Q: What chemical problem does this site on the DUF1659 domain-containing protein from Thermotogota pose?

A: It mixes acidic side chains, exposed backbone and hydrophobic patches across strands, loops and a helix. A binder must cover the greasy parts without stranding polar groups that give up water. Every structure and binding effect described here is computed, not measured.

Q: The target sequence is: MALGDTVVVGENEKRLSLLWDTGAVDENGDPVTRRQTIRVEATASDQDCYDIAYTLASLTTYTLVDISVSESTPLGPIT

The starting antibody Fv is: VH: QVQLVQSGAEVKKPGASVKVSCKASGYTSRYDAFHWVRQAPGQGLEWIGKILIATLMTHFNQKFEDRATLTVDRSTSTVYMELSSLRSEDTAVYYCAKKTLKGKIYWGQGTTVTVSS VL: DIQMTQSPSSLSASVGDRVTITCRTSGNIYIRVAWYQQKPGKAPKLLIYNVKKLGDAVPSRFSGSGSGTDYTLTISSLQPEDFATYYCQHEYRRLWTFGGGTKVEIK

A model of the two together, with the target as the first chain:
């Protein structure tokens, strides 16, 4: 692999990241939170991702504090 | 320096609606929640509901679920509570409170709402 | 539903006294508890959050403790400025519930 070689562009990946506040405190008085990451179809819309998160929030007593979406496209090695 | 400044006193008739504003100055994290609490004259504190800043999801005391609406104007860093179908029993001081993810809580100065015929 | 009972509803004490105020829940669960001081005509002031953490600029004579169903606020040596009404508050399943309050009066 050398500078200037042709890159191979990998398959786009889309992830939904959810930050949950459990409502508990640990022994030090710090809040207990959990981050959940869900792989979704690259074609899923932002609205689809929000609707998934909303539905998951309705199935738990945890508070959904944050919803974010990230996309990554791996850049592969040379040929 | 977190400060919450609420709108001024309101006098309303039964059946009307009231909309109270709460403007946050200083830092507000996307992880913060804004709560609304009221206190009738001579009574204790009563929770109305909350809104999450990042998700705009709301949770309410069941007593208020049908009458209360919480909204956020992010461009002005202002949270609003609207209470509809007012009755004399709704006469109270209404407070906003910001809760951080770490659990600290900051209170507004309160807004007196008087409902009388 | 989880009920929160604050006791006593009022107490009389002298400057220098140790004061303890209790909140009890109807369920045996770990919950977030906060304690507030309120003086007439003023907004509540945060004293203790997350059961035992001291709020900003709060004197160290205030402390919080508890677990399970029982939570306490302690004032180790009551000062003249501590005569006020005190409220506990818990967060359980995303909901806030306040205790009924404790009025601390001069003896």

Numbering is sequential along each chain; binder residues carry VH or VL, and the rest are the target's. What happens on changing VH arginine 30 to asparagine?

A: Predicted binding is weaker, so the start remains the running best. VH Arg30 in CDR-H1 forms a salt bridge with the target's strand residue Asp66. The shorter, neutral asparagine only grazes Val65, so losing that charge pair is the likely cost.

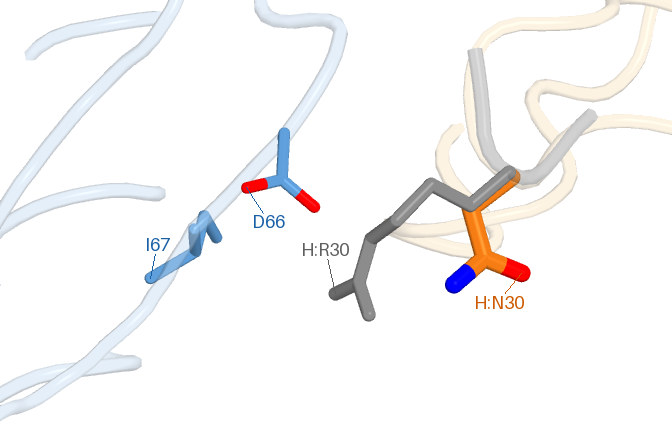
VH arginine 30 to asparagine near target Asp66 and Ile67, with the old side chain gray, the new one orange and target residues blue. Only one of the repeated predictions is pictured each time, with dashes for its possible hydrogen bonds; a bond that most other predictions lack is treated as absent in the text.

Q: What about VL tyrosine 30 to glutamate, VL arginine 93 to serine and VL arginine 94 to lysine together?

A: Predicted binding is stronger, and this variant becomes the running best. VL position 30 has no stable contact either way. In CDR-L3, VL Ser93 rests against Thr61 as arginine did. VL Lys94 keeps hydrogen bonds to the Ala57 and Thr60 backbone but gives up arginine's contacts with Thr61 through Thr63. Elsewhere, VL Glu91 no longer sits close to the like-charged Asp21. That relief may help, but no single mutation can be credited.

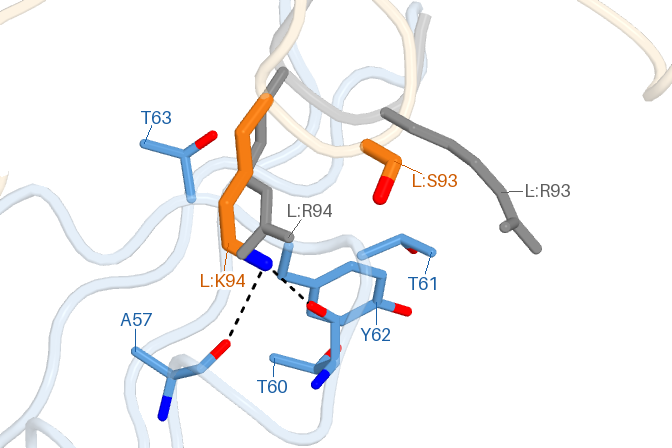
VL arginine 94 to lysine and VL arginine 93 to serine, with target Ala57 and Thr60 through Thr63.

Q: And VL arginine 32 to leucine?

A: Predicted binding is far weaker. VL Arg32 in CDR-L1 pairs with Asp21, hydrogen-bonds to the Ala24 backbone and lies against Gly23, Val25 and Pro31. Leucine retains only Gly23 and Val25. This spot apparently needs a long side chain with a positive tip.

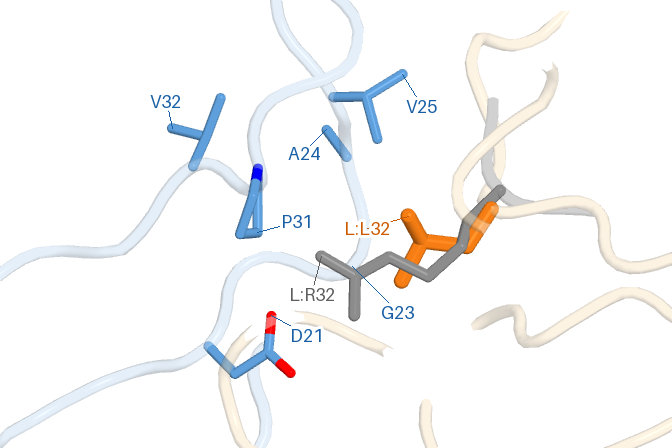
VL arginine 32 to leucine, with target Asp21, Gly23, Ala24, Val25 and Pro31.

Q: How do VH alanine 54 to leucine, VH threonine 55 to isoleucine and VL lysine 94 to asparagine fare?

A: They make predicted binding much weaker. In CDR-H2, VH Leu54 scarcely reaches Asp66, which alanine sat against. VH Ile55 keeps the backbone hydrogen bond to Tyr50 but trades Asp66 for Leu64. VL Asn94 bonds to Tyr62 and Thr63 instead of Ala57 and Thr60. Either added hydrophobic bulk beside an aspartate or the lost lysine could be responsible.

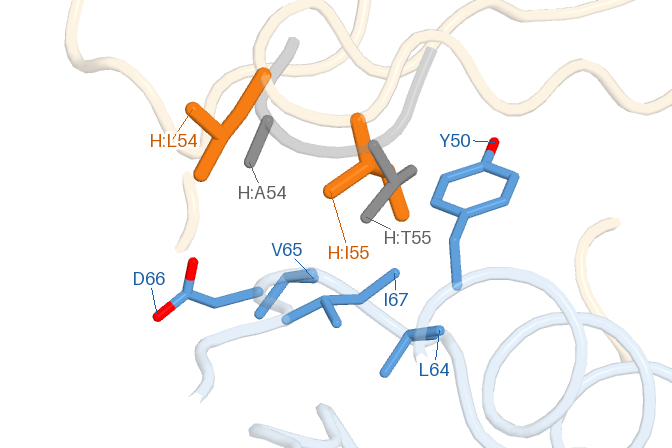
VH threonine 55 to isoleucine and VH alanine 54 to leucine, with target Tyr50 and Leu64 through Ile67.

Q: What does VH leucine 56 to arginine do?

A: Predicted binding is essentially unchanged, and the running best stands. Leucine only brushes Tyr50, and arginine finds no lasting partner. Positive charge seems to add little without something to pair with.

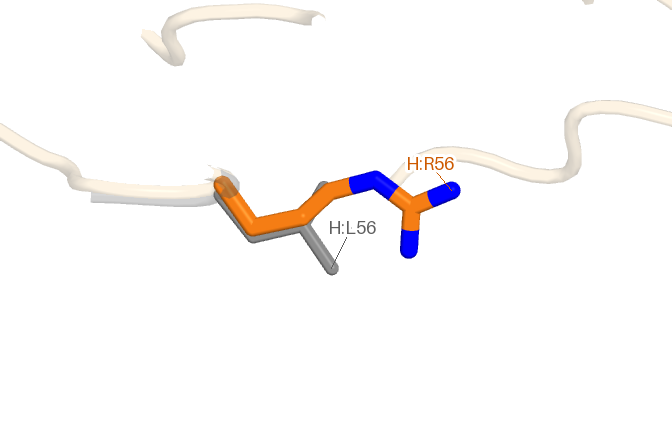
VH leucine 56 to arginine, with no target residue close enough to be drawn.

Q: And VH lysine 99 to asparagine?

A: Predicted binding stays about level, so the mutation is not kept. VH Lys99 in CDR-H3 only skims Asp21, and asparagine makes no consistent contact. VH Leu101 also slips off Val65. The lysine appears too marginal to be missed.

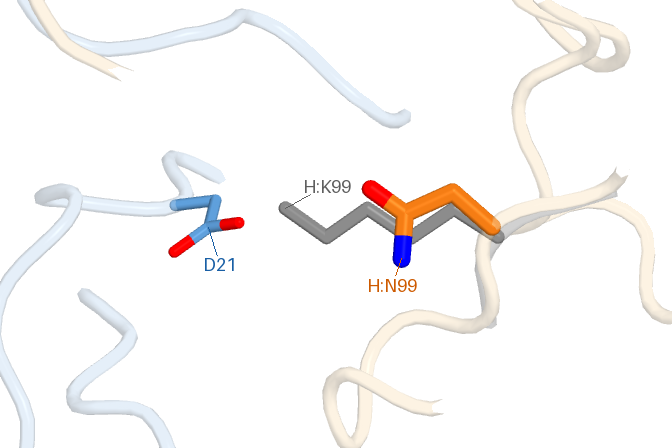
VH lysine 99 to asparagine, with target Asp21.

Q: What comes of VH tyrosine 31 to arginine?

A: Stronger predicted binding makes this the new running best. Like tyrosine, VH Arg31 lies against Leu19 and Asp66, but it adds a salt bridge to Asp66. That attraction seems to outweigh its closeness to the target's positive Arg35.

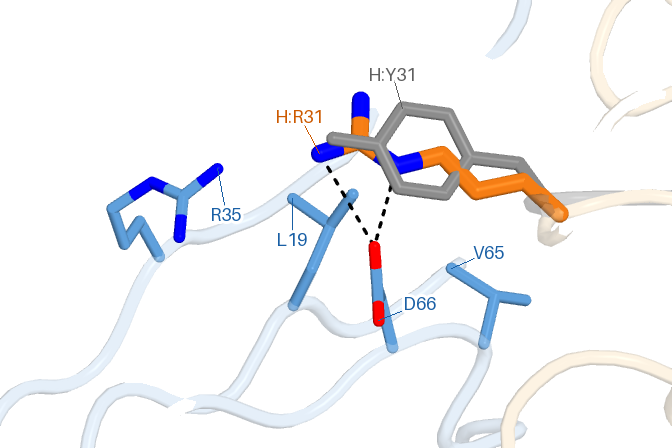
VH tyrosine 31 to arginine, with target Leu19, Arg35, Val65 and Asp66.

Q: Suppose VH arginine 31 goes to alanine and VH lysine 102 to histidine?

A: Predicted binding is weaker. VH Ala31 loses Leu19 and the Asp66 salt bridge, and VH Arg30 and VH Leu101 lose some packing. VH position 102 only grazes Pro31 either way. The missing arginine is the likelier cause, though this pair does not isolate it.

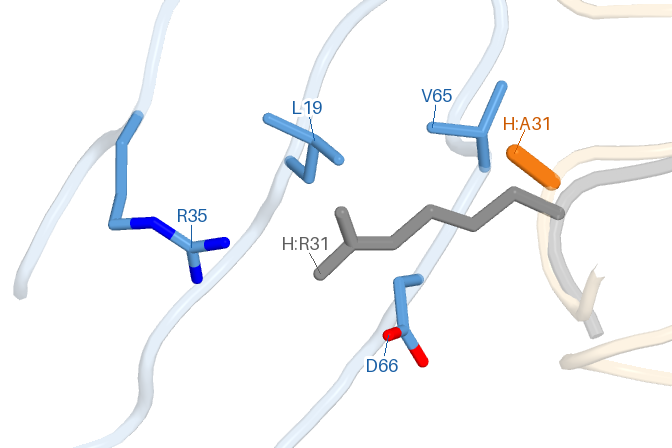
VH arginine 31 to alanine, with target Leu19, Arg35, Val65 and Asp66.

Q: What about VH arginine 30 to tyrosine, VH leucine 101 to glycine and VL tyrosine 92 to histidine?

A: Predicted binding is far weaker. The variant has no reliable placement on the target, so its contacts cannot be read. Beforehand, VH Arg30 pairs with Asp66, VH Leu101 covers Asp21, Thr33 and Val65, and VL Tyr92 brushes Thr61. Removing a salt bridge and a hydrophobic side chain together may be too much.

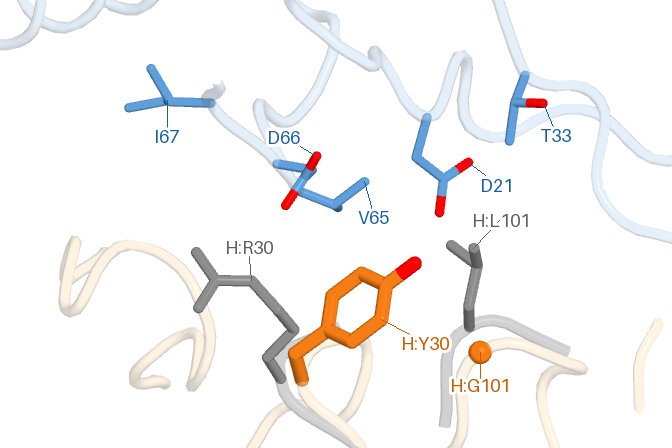
VH leucine 101 to glycine and VH arginine 30 to tyrosine, with target Asp21, Thr33, Val65, Asp66 and Ile67.

Q: And VL serine 93 to asparagine?

A: There is little change in predicted binding, and serine stays. Both rest against Thr61, as the original arginine does, suggesting an undemanding contact.

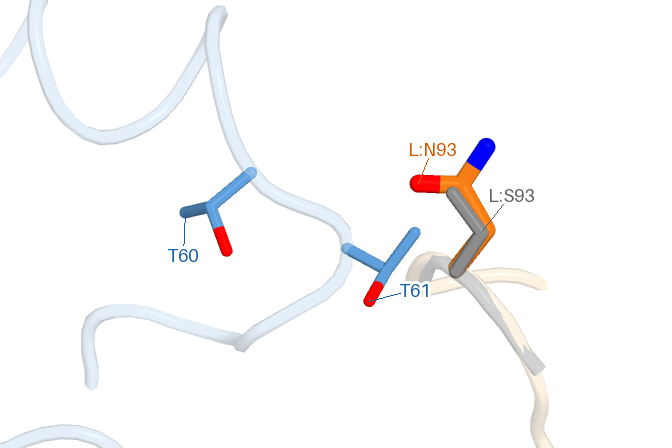
VL serine 93 to asparagine, with target Thr60 and Thr61.

Q: How do VH lysine 99 to glutamine and VL valine 51 to methionine fare?

A: Predicted binding is stronger, and both enter the running best. VH Gln99 drops lysine's faint contact with Asp21, while VL Met51 in CDR-L2 just reaches Val25, which valine did not. VH Leu101 leaves Asp21, and VL Glu91 is again near it. These contacts do not explain the gain.

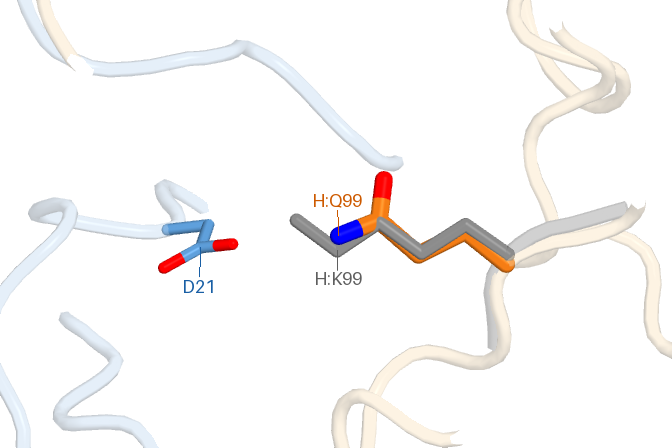
VH lysine 99 to glutamine, with target Asp21.

Q: What follows from VH arginine 30 to serine with VH threonine 55 to isoleucine?

A: Much weaker predicted binding. VH Ser30 loses the Asp66 salt bridge. VH Ile55 gains packing on Leu64 and Asp66 but loses the backbone hydrogen bond to Tyr50, while VH Ala54 and VH Met57 shed contacts. The lost charge pair probably hurts, and a disturbed CDR-H2 may add to it.

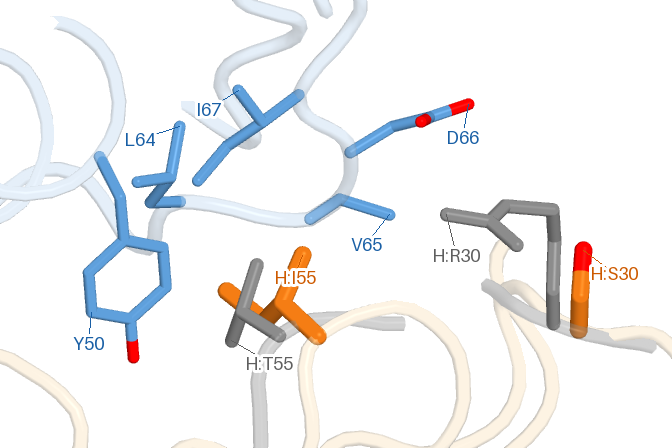
VH threonine 55 to isoleucine and VH arginine 30 to serine, with target Tyr50 and Leu64 through Ile67.

Q: And VH leucine 101 to tyrosine?

A: Predicted binding holds about steady, and leucine is retained. Tyrosine gives up Val65 and only skims Pro31, while VL Glu91 is no longer close to Asp21. The effects may cancel, or the Val65 contact may matter little.

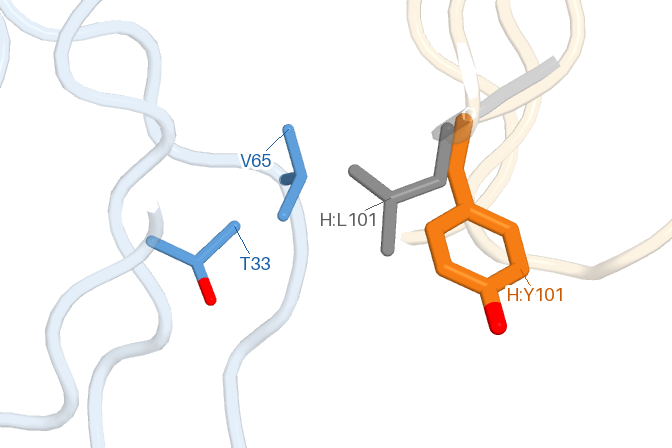
VH leucine 101 to tyrosine, with target Thr33 and Val65.

Q: What about VH lysine 50 to tyrosine, VL asparagine 50 to isoleucine and VL serine 93 to threonine?

A: Predicted binding is far weaker. VH position 50 still just brushes Thr63, and VL Thr93 still meets Thr61. VL Ile50 keeps Val25 and adds Pro31, but its side chain cannot replace asparagine's hydrogen bond to the Gly29 backbone. VL Lys94 also loses its backbone bonds. Although VL Arg32 gains some, these polar losses plausibly dominate.

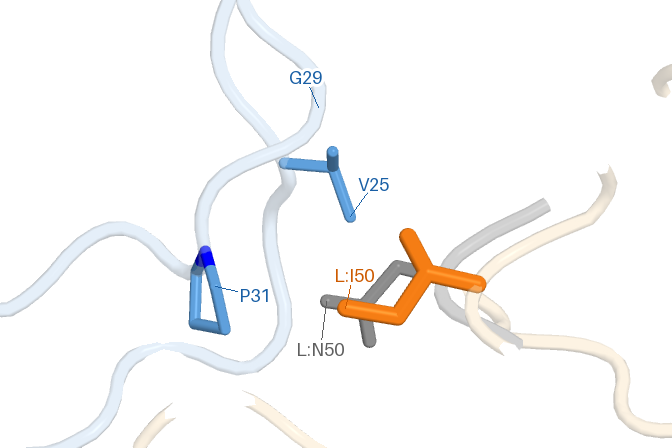
VL asparagine 50 to isoleucine, with target Val25, Gly29 and Pro31.

Q: And VH leucine 52 to tyrosine with VL lysine 94 to glutamine?

A: This variant's predicted binding is much weaker. VH Tyr52 keeps Thr63 and adds Val65. VL Gln94 bonds to the Thr61 and Tyr62 backbone instead of Ala57 and Thr60. Lysine's positive tip may suit the carbonyls at that helix end better, but tyrosine's bulk could also be at fault.

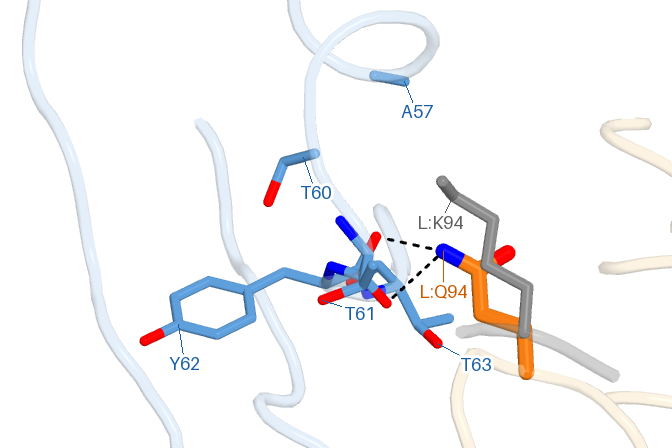
VL lysine 94 to glutamine, with target Ala57 and Thr60 through Thr63.

Q: Which design is best overall?

A: The one carrying VH Arg31 and Gln99 with VL Glu30, Met51, Ser93 and Lys94. Its predicted binding is far stronger than the start's, with a confidently modelled interface.

Its sequence is: VH: QVQLVQSGAEVKKPGASVKVSCKASGYTSRRDAFHWVRQAPGQGLEWIGKILIATLMTHFNQKFEDRATLTVDRSTSTVYMELSSLRSEDTAVYYCAKQTLKGKIYWGQGTTVTVSS VL: DIQMTQSPSSLSASVGDRVTITCRTSGNIEIRVAWYQQKPGKAPKLLIYNMKKLGDAVPSRFSGSGSGTDYTLTISSLQPEDFATYYCQHEYSKLWTFGGGTKVEIK

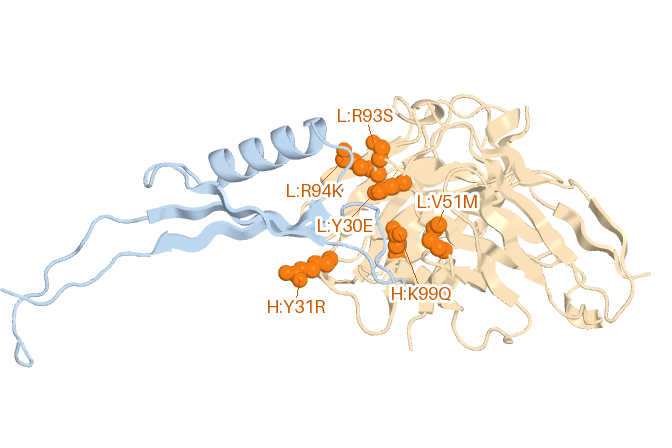
The whole final complex, with the target pale blue, the binder pale orange and side chains that differ from the start as orange spheres.

Q: What does this target want from a binder?

A: The predictions favor long, positive side chains placed at its aspartates: VH Arg30 and VH Arg31 at Asp66, and VL Arg32 at Asp21. Single mutations support each. VL Lys53 also pairs with Asp30, though it is never varied.

Less directly, they favor hydrogen-bond donors at exposed backbone, with VL Lys94 at Ala57 and Thr60 and VL Asn50 at Gly29. They also favor keeping VH Ala54 and VH Thr55 compact, beside VH Met57's hydrophobic contact with Tyr50, Tyr54 and Leu64. VH positions 56, 99 and 101 and VL position 93 tolerate some change.

They disfavor removing the paired arginines, trading backbone hydrogen bonds for hydrophobic packing and enlarging the CDR-H2 contact residues, although the last two lessons rest only on combined mutations.